Designing a nanobody against the endoribonuclease YoeB

This site on the bacterial endoribonuclease YoeB posed a problem of mixed chemistry. Acidic side chains lay beside a hydrophobic patch, with a polar loop at its edge, so a binder had to cover nonpolar surface without leaving charged or polar groups buried and unpaired. All structures and outcomes described here were computed, and none was measured in an assay.

Target sequence: MQMRVIQWDFDAWEDYLYWQGQDKKILKRINQLLKDICRNPFEGIGKPEPLKGNLTGFWSRRVDGEHRLIYAVEESVVVVISCRGHYND

Starting nanobody: EVQLVESGGGLVQAGGSLRLFCAASGFIGRIKIVAWLRQAPGKRREWVAYIEKYVGKGYADSVRDRFTISRDNAKNTVSLQMNSLKPEDTAIYFCAAARRLLDNLDDVDTDFDHWGQGTQVTVSS

Predicted complex (target, then binder):
Amino acid sequence: MQMRVIQWDFDAWEDYLYWQGQDKKILKRINQLLKDICRNPFEGIGKPEPLKGNLTGFWSRRVDGEHRLIYAVEESVVVVISCRGHYND
Amino acid sequence: EVQLVESGGGLVQAGGSLRLFCAASGFIGRIKIVAWLRQAPGKRREWVAYIEKYVGKGYADSVRDRFTISRDNAKNTVSLQMNSLKPEDTAIYFCAAARRLLDNLDDVDTDFDHWGQGTQVTVSS
Repeated sequence: MQMRVIQWDFDAWEDYLYWQGQDKKILKRINQLLKDICRNPFEGIGKPEPLKGNLTGFWSRRVDGEHRLIYAVEESVVVVISCRGHYND
Repeated sequence: EVQLVESGGGLVQAGGSLRLFCAASGFIGRIKIVAWLRQAPGKRREWVAYIEKYVGKGYADSVRDRFTISRDNAKNTVSLQMNSLKPEDTAIYFCAAARRLLDNLDDVDTDFDHWGQGTQVTVSS
């Protein structure tokens, strides 16, 4: 079984740093989600959902009621697109 | 600062082909999507094709199967191959880029953060 590496979009990394400075509980939740995504990107905690329409190919997991973790899944890489704010489905 | 420059426009006979290029310069690391849009005289600007940084691409129904969008990351260039051109394809073609994911392209004039100057495509019958 091959474990995927994490690649960060520039904006996603800025979101992560924002949480590191603002809310450690949210940061801890994001870390739990990332670990679970690397184990199985399509099932697990945070209600994983595929996005639709122009966003087809991206996935979402819930950070909390307001914030989502948006990511794309490639063969050996999970690309984190965003971890602050919410998209419209 | 991101700058986009279009090239490759011109005059072509109906049934012919053209390839448009959009060269990007500046810090493009935040760009999530690049699109081609067009505006014919007296008409609203409409999207034609898009290509996302990470996932996929799409086409307006009017150009599906005739146009192909592609990306060359080494040259920071997005191109639009336009085949089987029709007089109705005559327009100014714009390259545009956005720093965020776009869940739809209904508000094209406000959705994109960066725009090229446009390149004219004229298809004669």

Numbering ran sequentially along each chain and followed no antibody scheme. In the starting model, the binder's CDR1 loop met target D9, F10 and D11, CDR2 stretched from D9 across F58 to N54, and CDR3 covered L55, F58 and I81. Each variant was built from and compared with the incumbent, the best design so far, and its mutations were kept only if it took that place.

1. The first variant changed K to R at position 32 in CDR1, where the lysine lay against target D9 and D11 and formed salt bridges with both. The mutation was predicted to impair binding. No reliable pose emerged, but since the charge was conserved, the bulkier guanidinium group may have fitted the two acids less well.

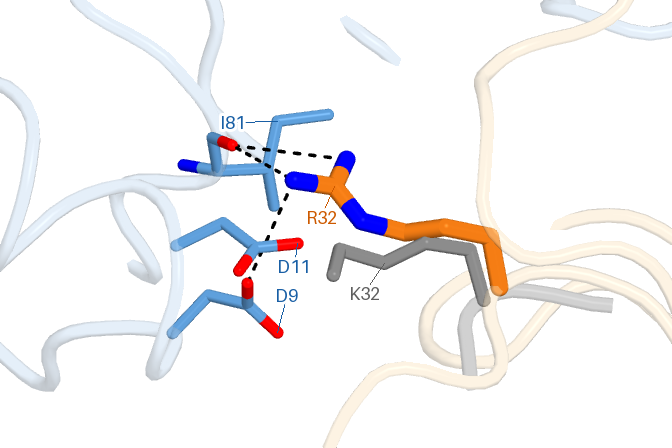
K to R at position 32, with the old side chain in gray, the new one in orange, and target D9, D11 and I81 in blue. Only one of the repeated predictions is pictured each time, with dashes for its possible hydrogen bonds; some don't hold up in repeat predictions, and the text doesn't count them.

2. G to L at position 29 was paired with L to Y at position 105. The glycine had grazed target D9 and F10, and the leucine target N54. Together the mutations were predicted to impair binding. The pose was uncertain, though either larger residue could have crowded the rim of the interface.

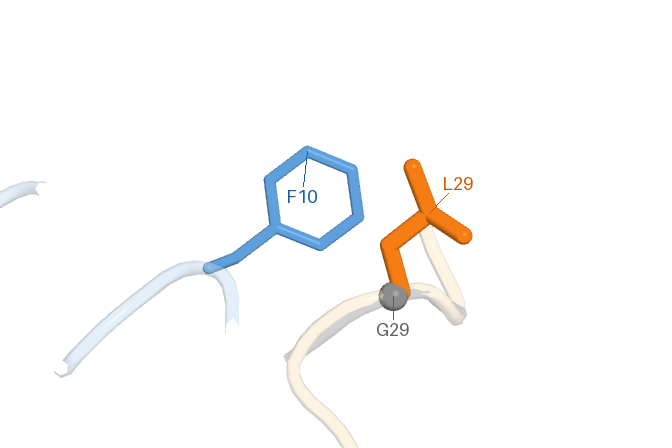
G to L at position 29 near target F10, overlaid on the incumbent's pose.

3. G to R at position 29, at the fringe of target D9 and F10, came with L to Y at position 101, whose leucine rested on target L55, F58 and I81. The prediction was for impaired binding. New contacts could not be assigned, but tyrosine may have been too large or polar for the patch.

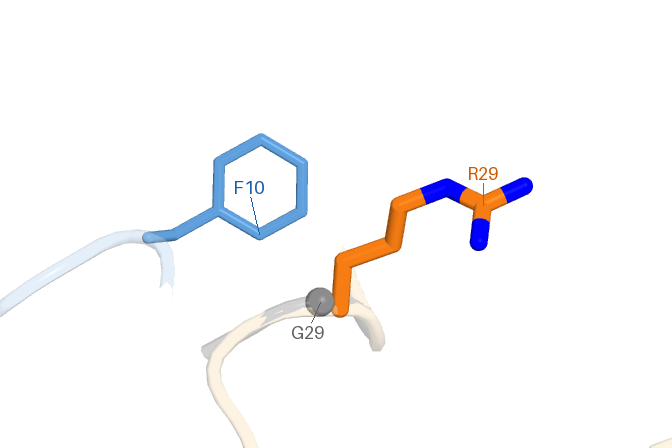
G to R at position 29 near target F10, overlaid on the incumbent's pose.

4. L to R at position 105 replaced a CDR3 residue that only brushed target N54. This was predicted to impair binding. The variant could not be placed reliably, and so faint an original contact did not explain the loss.

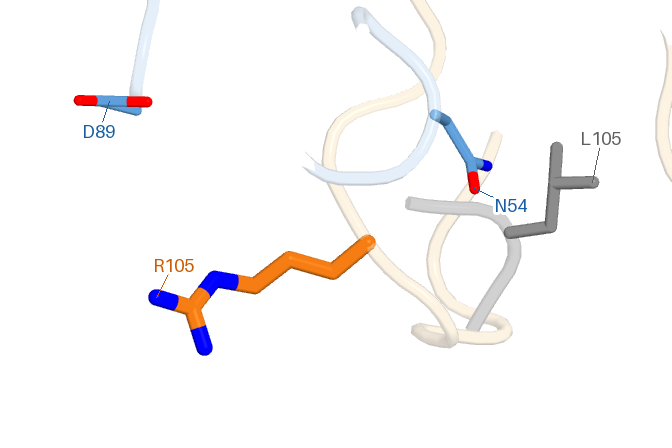
L to R at position 105 near target N54 and D89, overlaid on the incumbent's pose.

5. Y to M at position 54 accompanied D to T at position 103. The tyrosine had hydrogen-bonded to target D9 and pressed against D9, F58, V79 and I81, while the aspartate met target L55 and N88. Predicted binding was impaired, and the pose was unresolved. Methionine could not reproduce tyrosine's ring or hydroxyl, a plausible cause that was not tested alone.

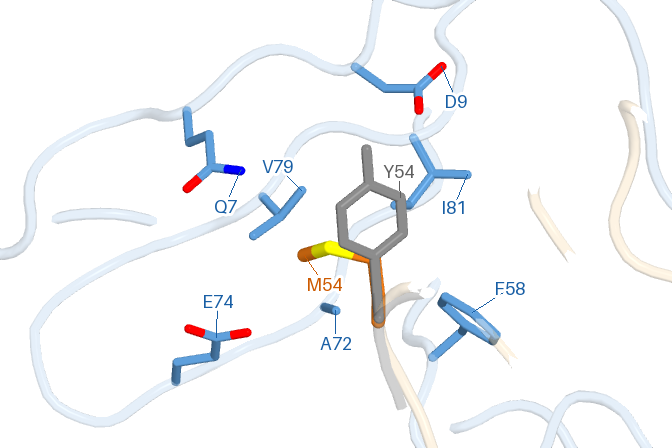
Y to M at position 54 near target D9, F58, V79 and I81, overlaid on the incumbent's pose.

6. L to K at position 101 altered the side chain seated on target L55, F58 and I81. The change was predicted to impair binding. There was no dependable structure to inspect, but burying a charge among hydrophobic residues would probably have been costly.

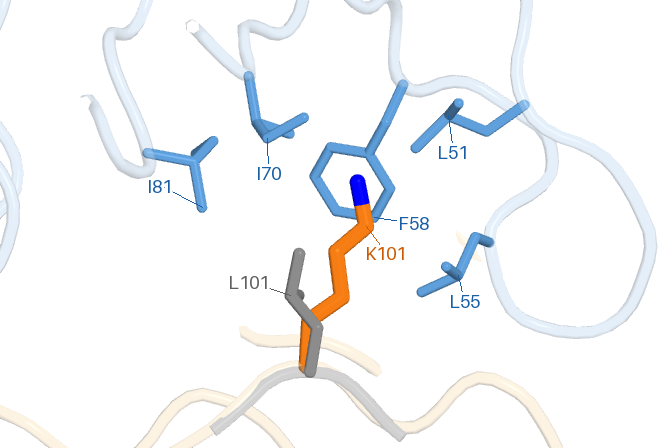
L to K at position 101 near target L55, F58 and I81, overlaid on the incumbent's pose.

7. In CDR2, V to W at position 55 replaced a contact with target G57 and F58. Impaired binding was predicted. Although the geometry remained unclear, the indole may have needed more room than this target loop allowed.

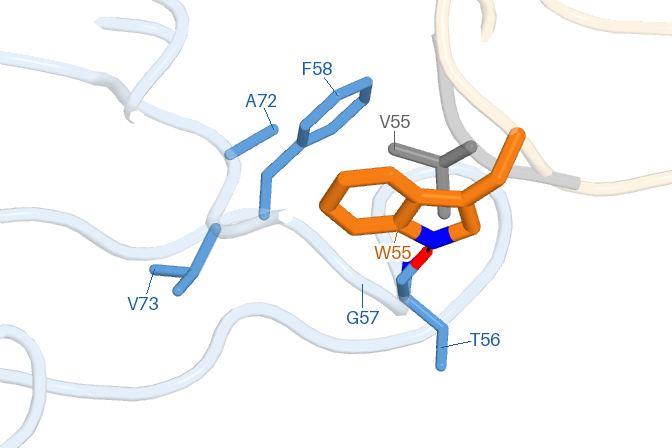
V to W at position 55 beside target T56, G57 and F58.

8. This variant combined L to V at position 101, on target L55, F58 and I81, with N to S at position 104, which skimmed target N54. It was predicted to impair binding and gave no trustworthy pose. Valine may have been too short to reach across the patch, although the two effects were not separated.

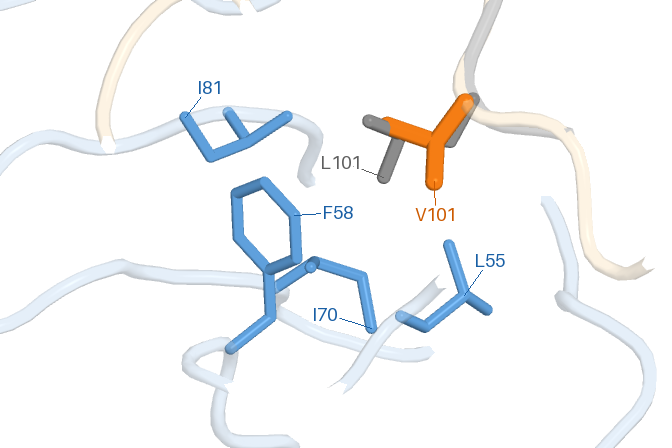
L to V at position 101 near target L55, F58 and I81, overlaid on the incumbent's pose.

9. F to V at position 27 and V to Y at position 55 changed the partners of target F10 and of target G57 and F58, respectively. The pair was predicted to impair binding. With the pose in doubt, a lost aromatic contact and crowding by the tyrosine both remained possible reasons.

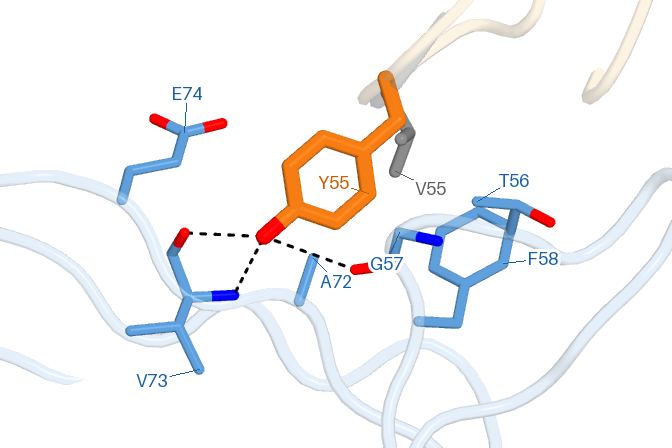
V to Y at position 55 beside target G57, F58 and E74.

10. G to K at position 29 and L to I at position 105 involved marginal contacts, the first with target D9 and F10 and the second with target N54. They were predicted to impair binding, and no clear arrangement emerged. CDR1 may have needed glycine's backbone freedom, though that residue was never changed alone.

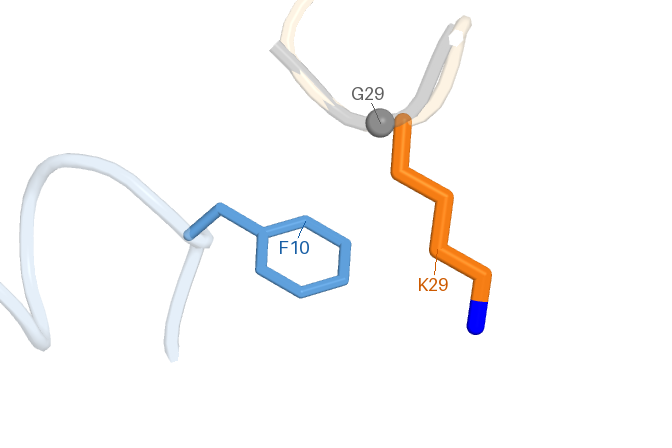
G to K at position 29 near target F10, overlaid on the incumbent's pose.

11. K to Y at position 53 replaced a lysine that formed a salt bridge with target D9. The substitution was predicted to impair binding. Its contacts were uncertain, but a neutral tyrosine could not supply the ion pair, which likely mattered.

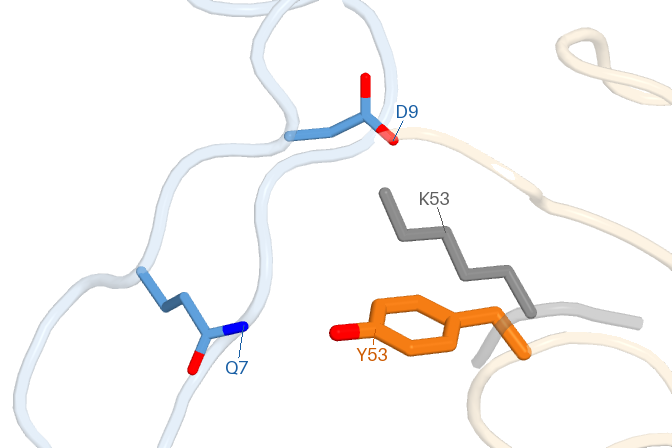
K to Y at position 53 beside target Q7 and D9.

12. V to P at position 55, against target G57 and F58, was joined by N to T at position 104, in light contact with target N54. Modelled binding was impaired, with no settled pose. Proline might have distorted CDR2, but the threonine could also have contributed.

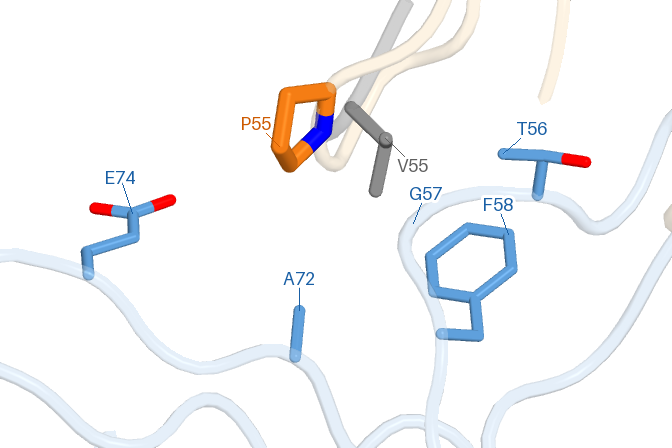
V to P at position 55 beside target T56, G57 and F58.

13. D to P at position 103 came with T to G at position 110. The aspartate had leaned on target L55 and N88, while the threonine had no persistent target contact. The variant was predicted to improve binding and became the incumbent. Proline kept the same partners, and may have suited the target's leucine better than a carboxylate did or stiffened CDR3. The glycine's share was unknown.

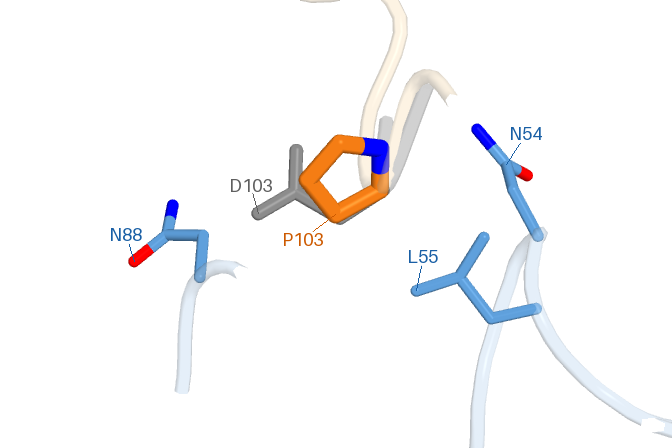
D to P at position 103 beside target N54, L55 and N88.

14. Y to N at position 50 was combined with P to R at position 103. The tyrosine had lain against target N54 and hydrogen-bonded to it, and the proline touched target L55 and N88. These mutations were predicted to impair binding. Binder N50 scarcely reached target N54, against which binder L105 now settled. Binder R103 contacted target Y87 and N88 and hydrogen-bonded to the Y87 backbone. These gains apparently did not repay the loss of the tyrosine, the proline or both.

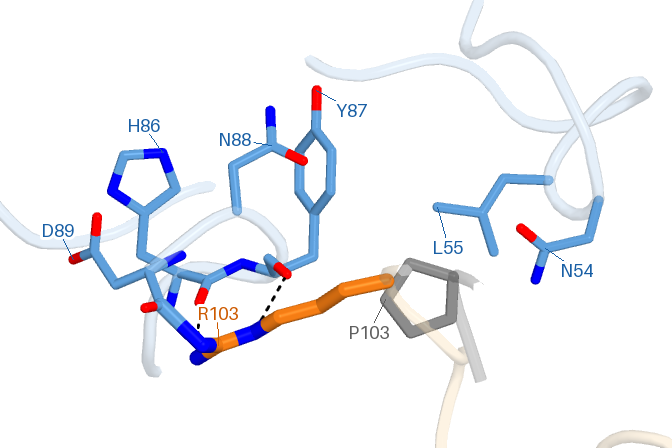
P to R at position 103 beside target L55, Y87 and N88.

15. E to M at position 52 was made alongside N to S at position 104. The glutamate had grazed target N54, L55, T56 and F58, and the asparagine only N54. Improved binding was predicted, and both mutations were carried forward. Binder M52 packed against target N54 and F58, while binder S104 stayed peripheral. Trading a charge for nonpolar contact seemed the likelier cause, though neither mutation was isolated.

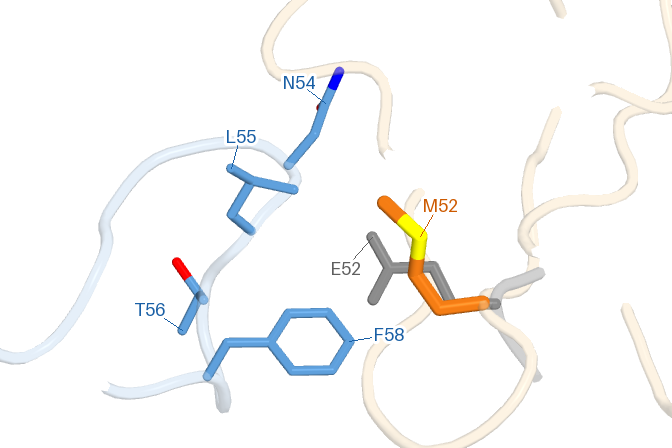
E to M at position 52 beside target N54, L55, T56 and F58.

16. F to S at position 27 and R to K at position 30 both fell in CDR1. Each old residue touched target F10, and the arginine also formed salt bridges with target D11 and E14. The combination was predicted to impair binding. Binder K30 kept both bridges and lay against target D11, while binder S27 had no lasting contact, suggesting that uncovering target F10 was the cost.

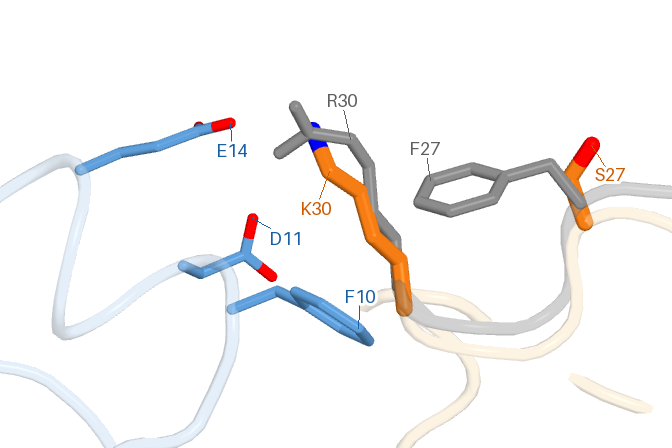
R to K at position 30 and F to S at position 27, with target F10, D11 and E14.

17. K to Y at position 53 was tried on the current incumbent, where the lysine still paired with target D9. Here too it was predicted to impair binding. The tyrosine found no steady partner, and binder P103 lost its contact with target L55. The salt bridge may therefore have helped position the wider interface.

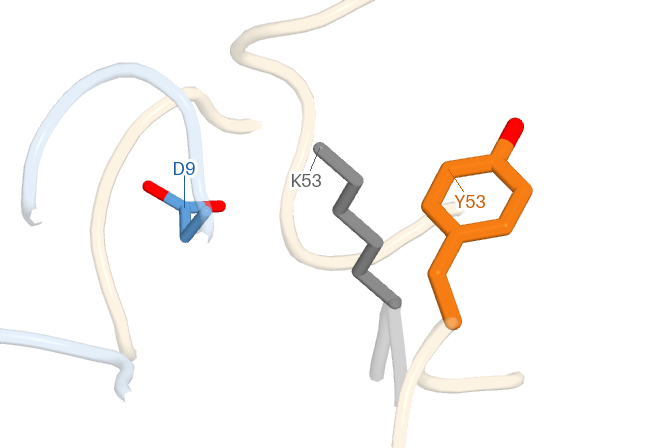
K to Y at position 53 beside target D9.

18. K to T at position 57 changed a CDR2 residue with no consistent target contact. The mutation was predicted to improve binding and entered the incumbent. Threonine made no consistent contact either, so the contacts did not explain the gain.

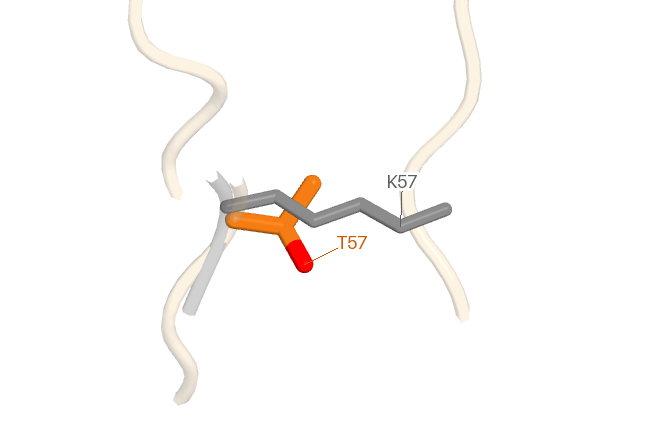
K to T at position 57, with no target residue near enough to be drawn.

19. V to A at position 55 was paired with P to E at position 103. The valine had rested on target G57 and F58, and the proline on target L55, with a backbone hydrogen bond to target N54. This variant was predicted to impair binding severely. All those contacts persisted, leaving the size of the loss unexplained. Thinner packing by alanine, a carboxylate beside target L55 and a looser CDR3 were each possible contributors.

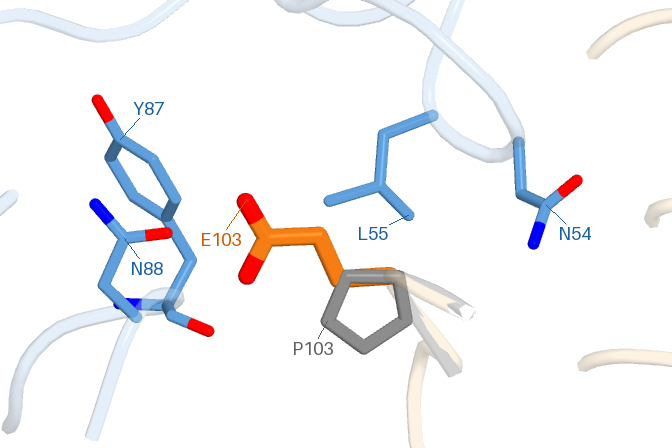
P to E at position 103 beside target N54, L55, Y87 and N88.

The best design overall was variant 18, which carried E to M at position 52, K to T at position 57, D to P at position 103, N to S at position 104 and T to G at position 110. Together these were predicted to improve binding greatly over the start, with moderate confidence in the modelled interface.

Final sequence: EVQLVESGGGLVQAGGSLRLFCAASGFIGRIKIVAWLRQAPGKRREWVAYIMKYVGTGYADSVRDRFTISRDNAKNTVSLQMNSLKPEDTAIYFCAAARRLLPSLDDVDGDFDHWGQGTQVTVSS

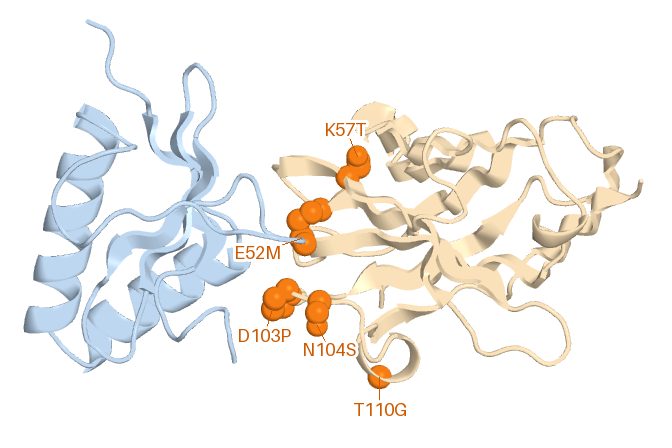
The final complex, with the target in pale blue, the binder in pale orange and side chains that differ from the start as orange spheres.

The predictions favored a binder that met the target's acids with positive charge and its hydrophobic patch with closely fitting nonpolar groups. Binder R30, K32 and K53 paired with the cluster of target D9, D11 and E14, with lysine preferred over arginine at position 32, while binder F27 and R30 covered target F10. Binder Y50 and Y54 each combined packing with a hydrogen bond, to target N54 and D9 respectively. Around target L55, F58 and I81, the favored binder residues were M52, V55, L101 and P103, although the methionine and proline were supported only by paired mutations. The predictions argued against charge at binder position 101, a large aromatic at 55, arginine at 105 and loss of the lysine at 53. More tentatively, they discouraged acids at binder positions 52 and 103, shrinking F27, V55 or L101, and replacing G29.